# Reading a minibinder's interface with a DUF3253 protein, edit by edit

The target is a DUF3253 domain-containing protein from Hyphomicrobiales, possibly just one domain of it: MADDALIETTLLDLVAERGAGKTVCPSEVARALGGPHPDGWGPLMQPVRRVAVRLAKAGRIAILRKGRPVDPDDFRGIYRLGPPASGPGSQSGV

The starting design is a minibinder of 66 residues: QSLLAEQYQWAKDQGYDKIPDYDQLIYIVSHDLAAEYRAKGLTGVSRKAFSKEFQKRLKKAVKEAQ

Modelled complex:
Amino acid sequence: MADDALIETTLLDLVAERGAGKTVCPSEVARALGGPHPDGWGPLMQPVRRVAVRLAKAGRIAILRKGRPVDPDDFRGIYRLGPPASGPGSQSGV
Amino acid sequence: QSLLAEQYQWAKDQGYDKIPDYDQLIYIVSHDLAAEYRAKGLTGVSRKAFSKEFQKRLKKAVKEAQ
């Protein structure tokens, strides 16, 4: 919906600004839109995850756990966002 | 104040805000615990009981992150 488009734009901008070999926590995307208080950013964490999954399936970002790309349809726990992977273990420097 | 905001403040009071991704960690522990209770049909869990289990799980997760 309209919120998903803004989330997508914000997410992609943050990943690009962070730069190659580095990653963004999904809470950074949520805070950029909902502000620093947990009542603002907390409700955005699931929408951010949904948008991140869609973008990863489209090859536009990588979803990473412990420095490794994960299956966007089957992952749990802490994750980070990075540029599309060019091979296994592409994350460095985080 | 929401339960997440209360959990965040508790974690900050413990000094856990110095851990990488602490806000995501707090969210995930809270979200996963709530989902577990829903999956088990535990609909009557008090805010206090939920918070006690949250604190136990967050402490463990923080220890594993260090």
């Amino acid at each position: 919906m309209a919120d998903d488009a803004l989330i997508e734009t914000t997410l992609l901008d943050l990943v690009a600004e962070r730069g190659a070999g580095k990653t963004v926590c999904p809470s950074e995307v949520a805070r950029a839109l909902g502000g620093p208080h947990p009542d603002g950013w907390g409700p955005l964490m699931q929408p951010v995850r949904r948008v991140a999954v869609r973008l990863a399936k489209a090859g536009r970002i990588a979803i990473l756990r412990k420095g490794r790309p994960v299956d966007p349809d089957d992952f749990r726990g802490i994750y980070r966002l990075g540029p599309p992977a060019s091979g296994p273990g592409s994350q460095s420097g985080v | 104040q929401s339960l997440l905001a209360e959990q965040y403040q508790w974690a900050k009071d413990q000094g856990y805000d110095k851990i990488p991704d602490y806000d995501q960690l707090i969210y995930i522990v809270s979200h996963d615990l709530a989902a577990e209770y829903r999956a088990k049909g535990l609909t009557g869990v008090s805010r206090k009981a939920f918070s006690k289990e949250f604190q136990k799980r967050l402490k463990k997760a923080v220890k594993e992150a260090q």

The site on the target combines nonpolar side chains, including P26, P38, W41, M45 and I78, with polar and charged ones, including S27, R31, D39, Q46 and R80. The binder's first helix lies against target P38 and W41, while its second reaches across W41, M45 and I78. All structures and binding changes described here are computed predictions rather than measurements.

## A5V

Binder A5, in the first helix, only grazes target H37, P38 and D39. What does a larger valine do here?

The design is level with the start by the score, so the edit is not kept. V5 rests against target H37 and P38, while binder Y8 loses its hydrogen bond to target R31. The two changes may offset each other, or both may matter little.

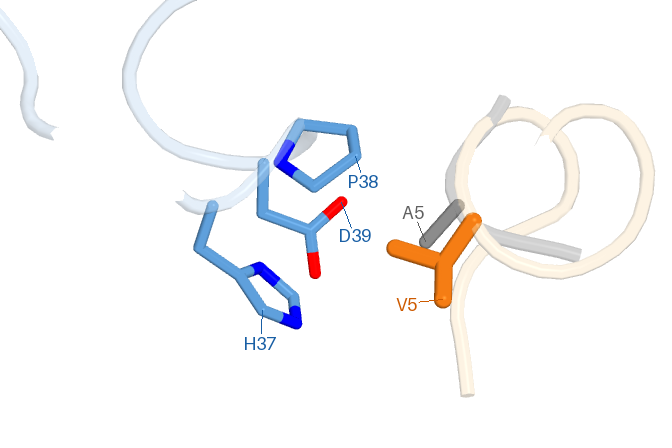
A5V beside target H37, P38 and D39, with the old side chain in gray, the new one in orange and target residues in blue. Each close-up shows one of several predicted models, with close polar atoms joined by dashes; the text goes by what most predictions agree on, which may be fewer bonds.

## D23E/Q24I

In the binder's second helix, D23 hydrogen-bonds to target S27, forms a salt bridge with R31 and touches W41. Binder Q24 lies against target C25, P26, M45 and I78 and hydrogen-bonds to the backbone of Y79. How do a longer acid and a branched hydrocarbon fare?

They bring a large predicted loss and are discarded. E23 keeps the aspartate's contacts, and I24 keeps the packing but only touches target Y79, having no polar group to bond with it. That missing bond is a plausible cause, although binder Y8 also loses its bond to target R31 and neither edit is tested alone.

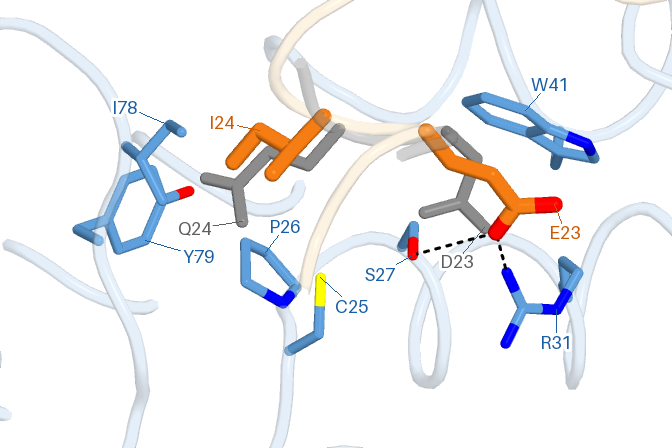
D23E/Q24I among target C25, P26, S27, R31, W41, I78 and Y79.

## D23W/Q24L

The same binder pair supplies polar links to target S27, R31 and Y79. What if tryptophan and leucine take their places?

This is predicted to destabilize the complex, and the start remains the best design so far. W23 leans on target R31 and W41, and L24 on target C25, P26, I78 and Y79. The pair's polar links are gone, as is binder Y8's bond to target R31, and packing apparently cannot make up for them.

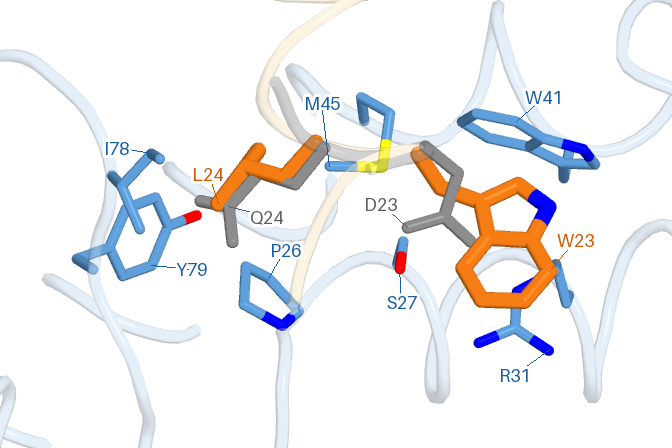
D23W/Q24L with target P26, S27, R31, W41, M45, I78 and Y79.

## Q24N

Binder Q24 reaches the backbone of target Y79 with its amide while touching M45 and I78. What happens when the side chain is one carbon shorter?

The design is inferior by the score, so glutamine stays. N24 keeps the backbone bond and touches target C25 and P26, but no longer M45 or I78. Binder I28 also loses target I78. The hydrogen bond alone seems insufficient without glutamine's reach.

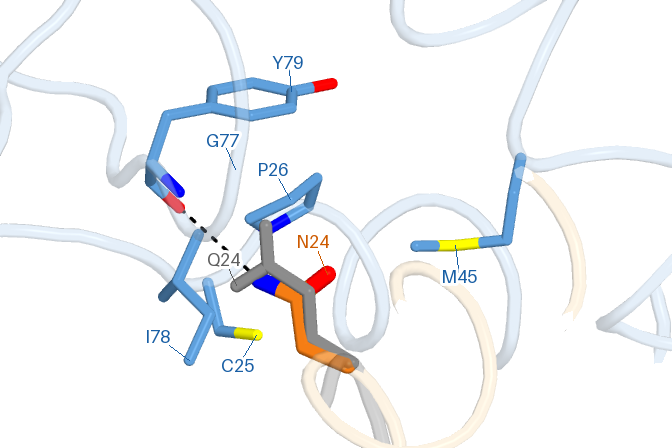
Q24N near target C25, P26, M45, G77, I78 and Y79.

## Y27W

Binder Y27, in the second helix, sits against target W41 and M45 and hydrogen-bonds to Q46. Does a larger ring system make a difference?

Predicted affinity is essentially unchanged, and tyrosine is retained. W27 covers target W41, G42, M45 and Q46 and bonds to the backbone of G42 instead. Either aromatic residue appears able to combine packing with a hydrogen bond.

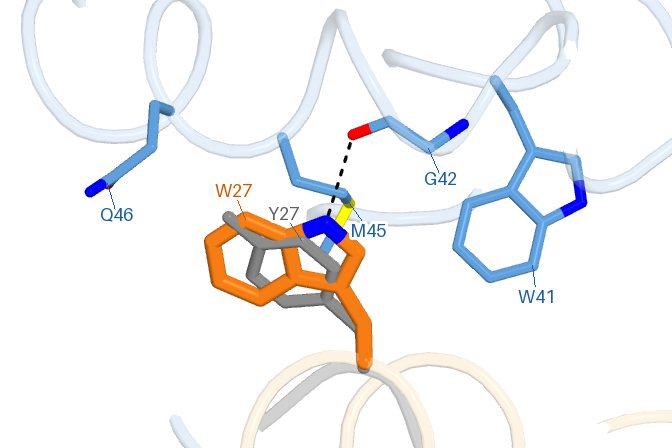
Y27W against target W41, G42, M45 and Q46.

## S2W/D21T

Both positions lie in binder loops. S2 hydrogen-bonds to target D39, and binder D21 touches target C25 and forms a salt bridge with R80. What follows from tryptophan and threonine here?

The pair is expected to reduce affinity sharply and is dropped. The binder cannot be placed reliably on the target, so there are no trustworthy new contacts to explain the loss or assign it to either edit.

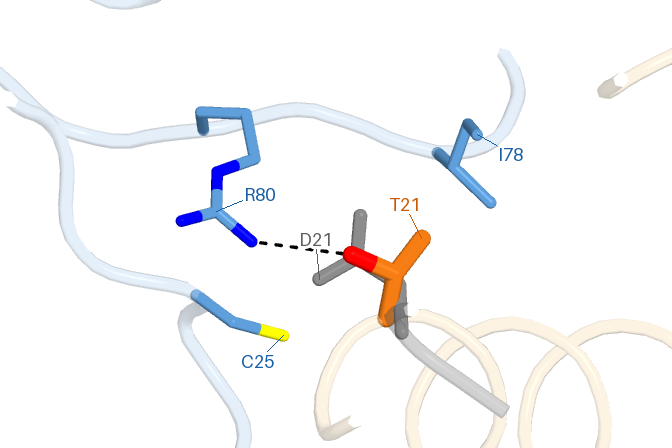
D21T with target C25, I78 and R80.

## S2N

Binder S2 offers its hydroxyl to target D39. How does an amide compare?

The two are about even by the score, and serine stays. N2 bonds to target D39 and also rests against it, while binder Y8's bond to target R31 disappears. Either small polar side chain seems adequate.

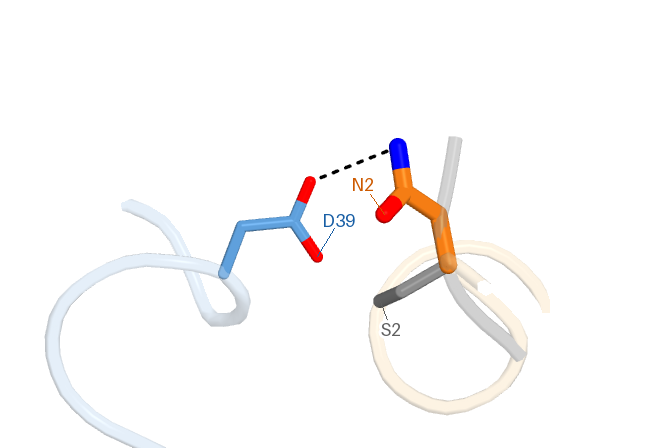
S2N beside target D39.

## L4F

Binder L4, in the first helix, touches target P38. What does swapping its branched chain for a phenyl ring do?

The edit is predicted to stabilize the complex, and this becomes the best design so far. F4 reaches target W41 as well as P38. Elsewhere, binder Q24 gains packing against target Y79, and binder D23 loses its bond to target S27. Aromatic rings pair well with proline and tryptophan, which probably explains the gain.

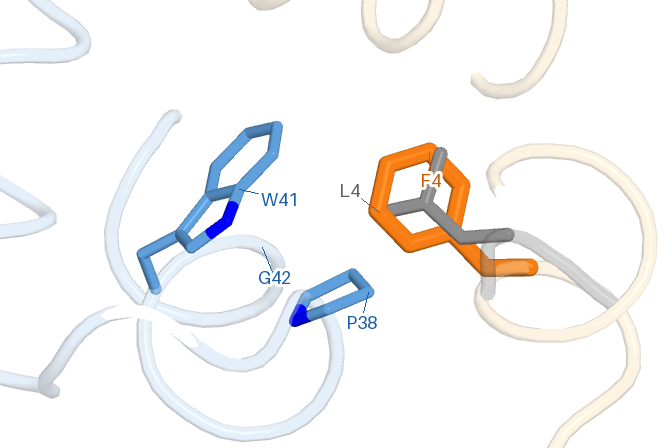
L4F next to target P38, W41 and G42.

## A5H/H31L

Binder A5 skims target H37, P38 and D39, while binder H31, in the second helix, rests on target Q46. With F4 in place, what comes of histidine at position 5 and leucine at 31?

The result is a large predicted loss, and neither edit is kept. H5 meets target H37 and P38, but L31 hardly reaches target Q46. Bulk at position 5, weaker contact at 31, or both could be responsible.

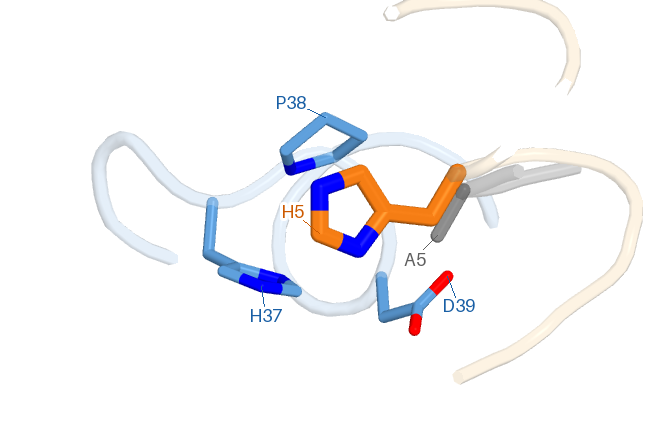
A5H alongside target H37, P38 and D39.

## S2F/I28S

Binder S2 now bonds to target D39 through both backbone and side chain. Binder I28, in the second helix, lies against target G77 and I78. What if the polar residue turns nonpolar, and the nonpolar one polar?

Affinity is expected to fall, so both edits are set aside. Neither new residue holds a lasting contact with the target, though binder F4 gains target G42. Losing either the hydrogen bonds or the nonpolar packing could account for this.

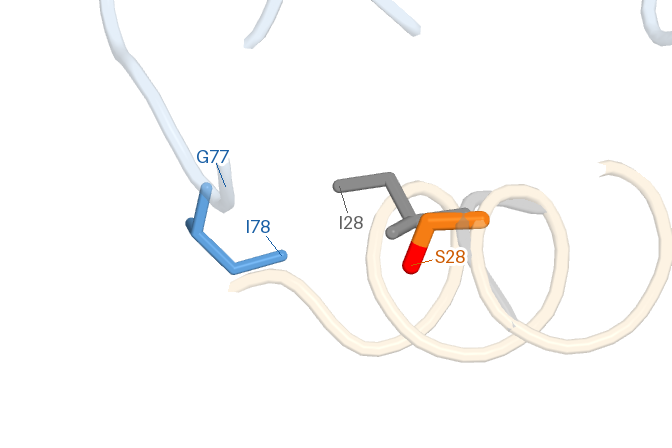
I28S near target G77 and I78.

## Q24F

Binder Q24 is surrounded by target C25, P26, M45, I78 and Y79, and bonds to the backbone of Y79. How does phenylalanine fare in this largely nonpolar setting?

It is predicted to destabilize the complex and is not adopted. F24 touches the same residues but cannot form the bond, and binder D21 and I28 both lose contact with target I78. Together with the earlier variants, this suggests that position 24 needs both glutamine's shape and its amide.

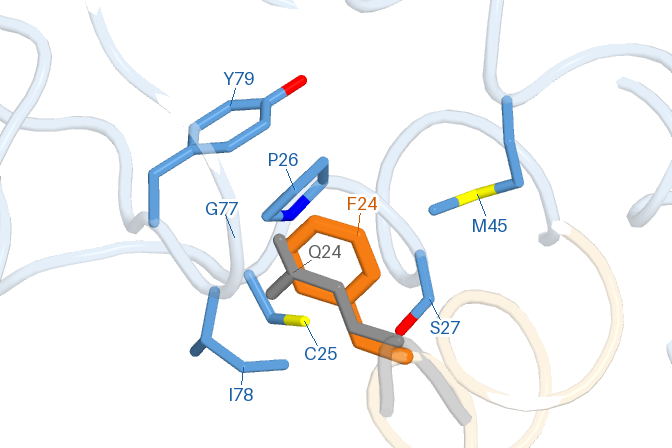
Q24F amid target C25, P26, S27, M45, G77, I78 and Y79.

## D21N

In the best design so far, binder D21 touches target I78 and forms a salt bridge with R80. What does removing its charge do?

There is no appreciable predicted change, and aspartate remains. N21 still touches target I78 and now hydrogen-bonds to R80, so a neutral polar partner appears sufficient for that arginine.

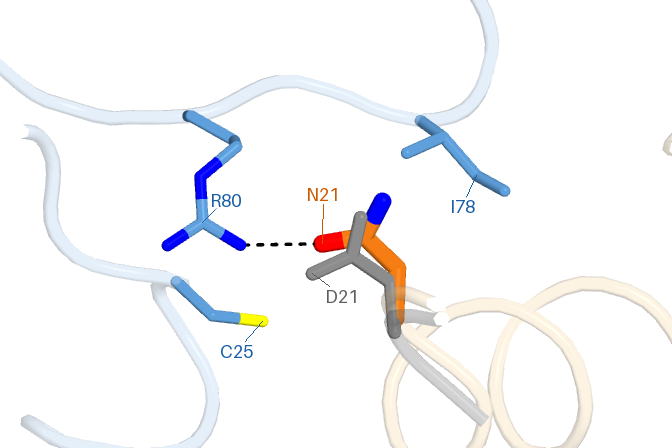
D21N beside target C25, I78 and R80.

## Q1I/F4Y

Q1, at the binder's tip, brushes target H37 and D39, while binder F4 lies on target P38 and W41. How does the design respond to isoleucine at the tip and a hydroxyl on the ring?

It is far inferior by the score, and both edits are dropped. I1 makes no persistent contact, and Y4 keeps target P38 but loses W41. The hydroxyl may displace the ring, though its effect cannot be separated from that of Q1I.

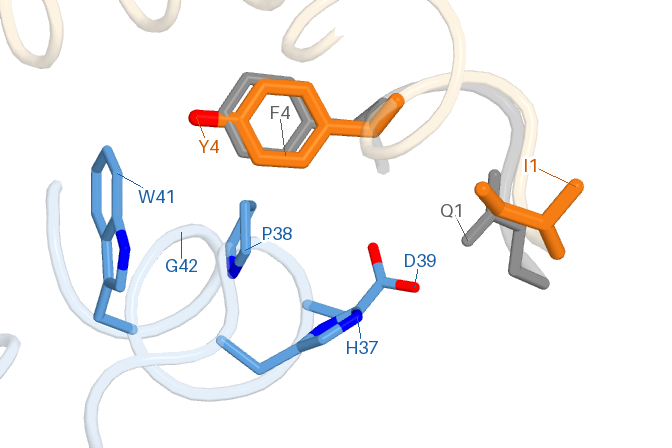
Q1I/F4Y with target H37, P38, D39, W41 and G42.

## Y22F

Binder Y22, in the second helix, has only a glancing contact with target R31. Does removing its hydroxyl matter?

It yields a predicted gain, and Y22F joins L4F in the best design so far. F22 has no stable contact with the target, so the interface does not explain the result. An effect on the binder's own packing is possible.

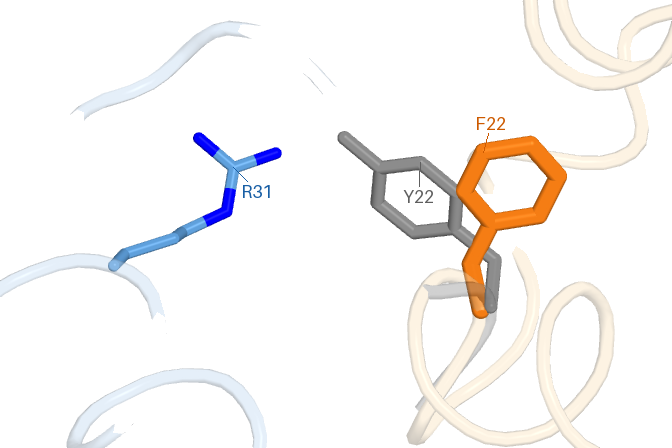
Y22F near target R31.

## Q7N/K18G

Neither binder Q7, in the first helix, nor K18, in a loop, touches the target consistently. What happens when both are shortened?

The pair is expected to enhance affinity, and both edits are carried forward. N7 and G18 also stay off the target, but binder F4 now reaches target G42. Glycine may let the loop settle differently and shift the first helix, though neither edit can be credited alone.

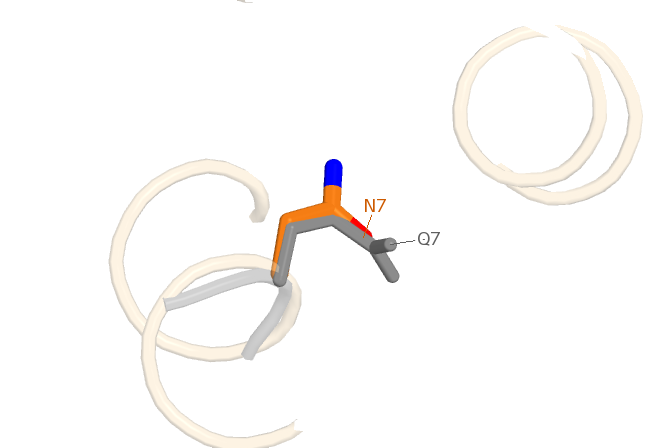
Q7N, with no target residue close enough to be drawn.

## A5I

Binder A5 now rests against target P38. What does isoleucine do in its place?

The edit is predicted to destabilize the complex, so alanine stays. I5 touches target H37 and D39 instead of P38. Binder F4 loses target G42, and binder D23 loses its packing against target S27. Valine is tolerated in the starting design, but this larger side chain may nudge the helix out of position.

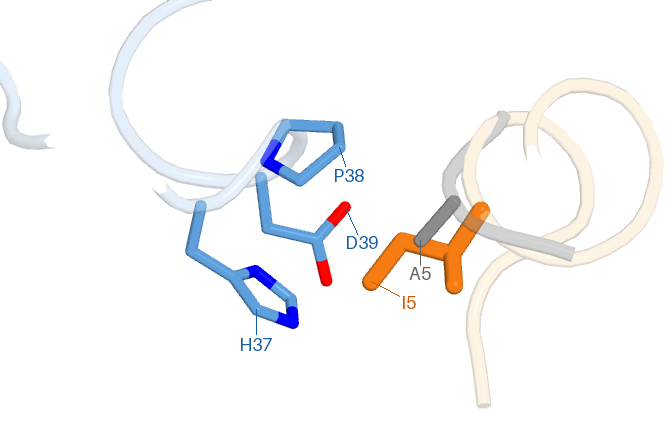
A5I beside target H37, P38 and D39.

## F4M/Y8I

In the binder's first helix, F4 covers target P38, W41 and G42. Binder Y8 also touches target P38 and W41, and hydrogen-bonds to R31. How do nonaromatic replacements compare?

They produce a large predicted loss and are discarded. M4 holds only target W41, while I8 keeps the packing without the bond. Binder D21 gains target C25, and binder D23 loses target S27. Since Y8's bond also vanishes with A5V and S2N at no net cost, the loss of one or both rings is the likelier cause.

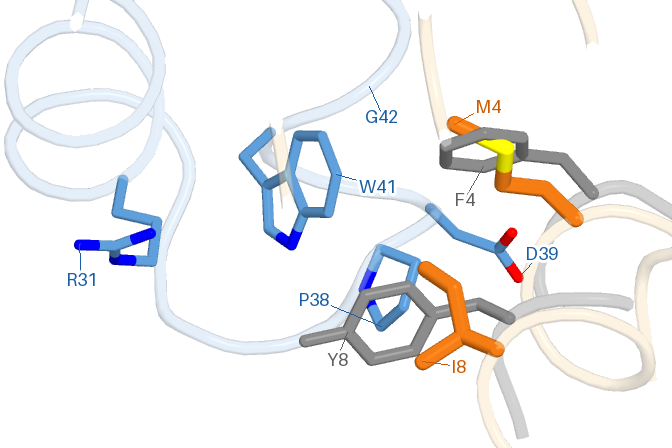
F4M/Y8I among target R31, P38, D39, W41 and G42.

## D21W

Binder D21 sits against target I78 and pairs its charge with R80. What does a bulky aromatic do in this loop?

It is expected to reduce affinity greatly and is not kept. W21 touches target I78 but has no link to R80, and binder Q24 loses target M45. Given that asparagine is tolerated, the likely problem is the added bulk or the missing polar link, more than the charge.

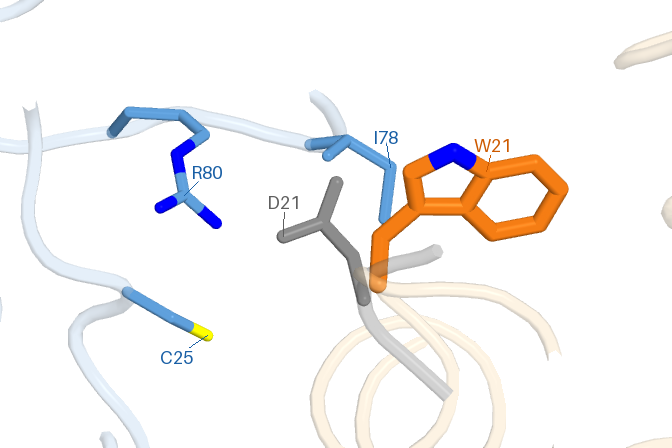
D21W with target C25, I78 and R80.

## What this target wants from a binder

The best design overall carries L4F/Q7N/K18G/Y22F. It is far superior to the start by the score, and its interface is predicted with confidence.

Its sequence is: QSLFAENYQWAKDQGYDGIPDFDQLIYIVSHDLAAEYRAKGLTGVSRKAFSKEFQKRLKKAVKEAQ

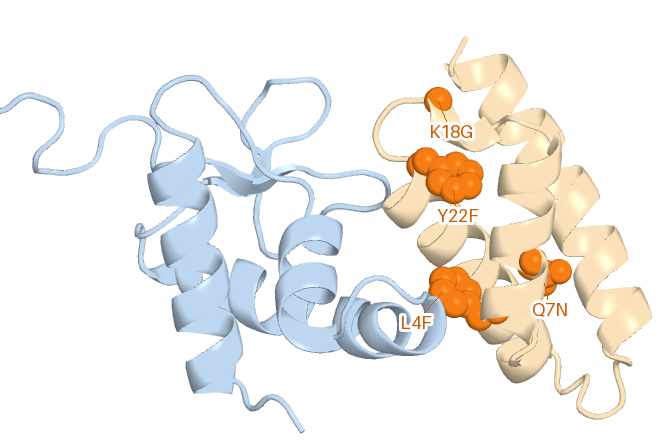
The whole final complex, with the target in pale blue, the binder in pale orange and side chains that differ from the start as orange spheres.

On the binder's first helix, the predictions favor phenylalanine at position 4, against target P38, W41 and G42, with a small residue at 5 and probably tyrosine at 8. On the second helix they favor glutamine at 24, the only residue tried that both packs fully and bonds to the backbone of target Y79. Position 27 accepts tyrosine or tryptophan. Small polar residues suit the loops: serine or asparagine at 2 for target D39, and aspartate or asparagine at 21 for target R80.

Binder D23 against target R31, binder I28 against target I78 and binder H31 against target Q46 also look worth keeping, though each is changed only alongside another edit. Away from direct contact, the predictions favor binder F22 and the pair N7 and G18, for uncertain reasons.

They argue against tryptophan at 21, side chains larger than valine at 5, removing the rings at 4 and 8 together, and a shorter or nonpolar residue at 24.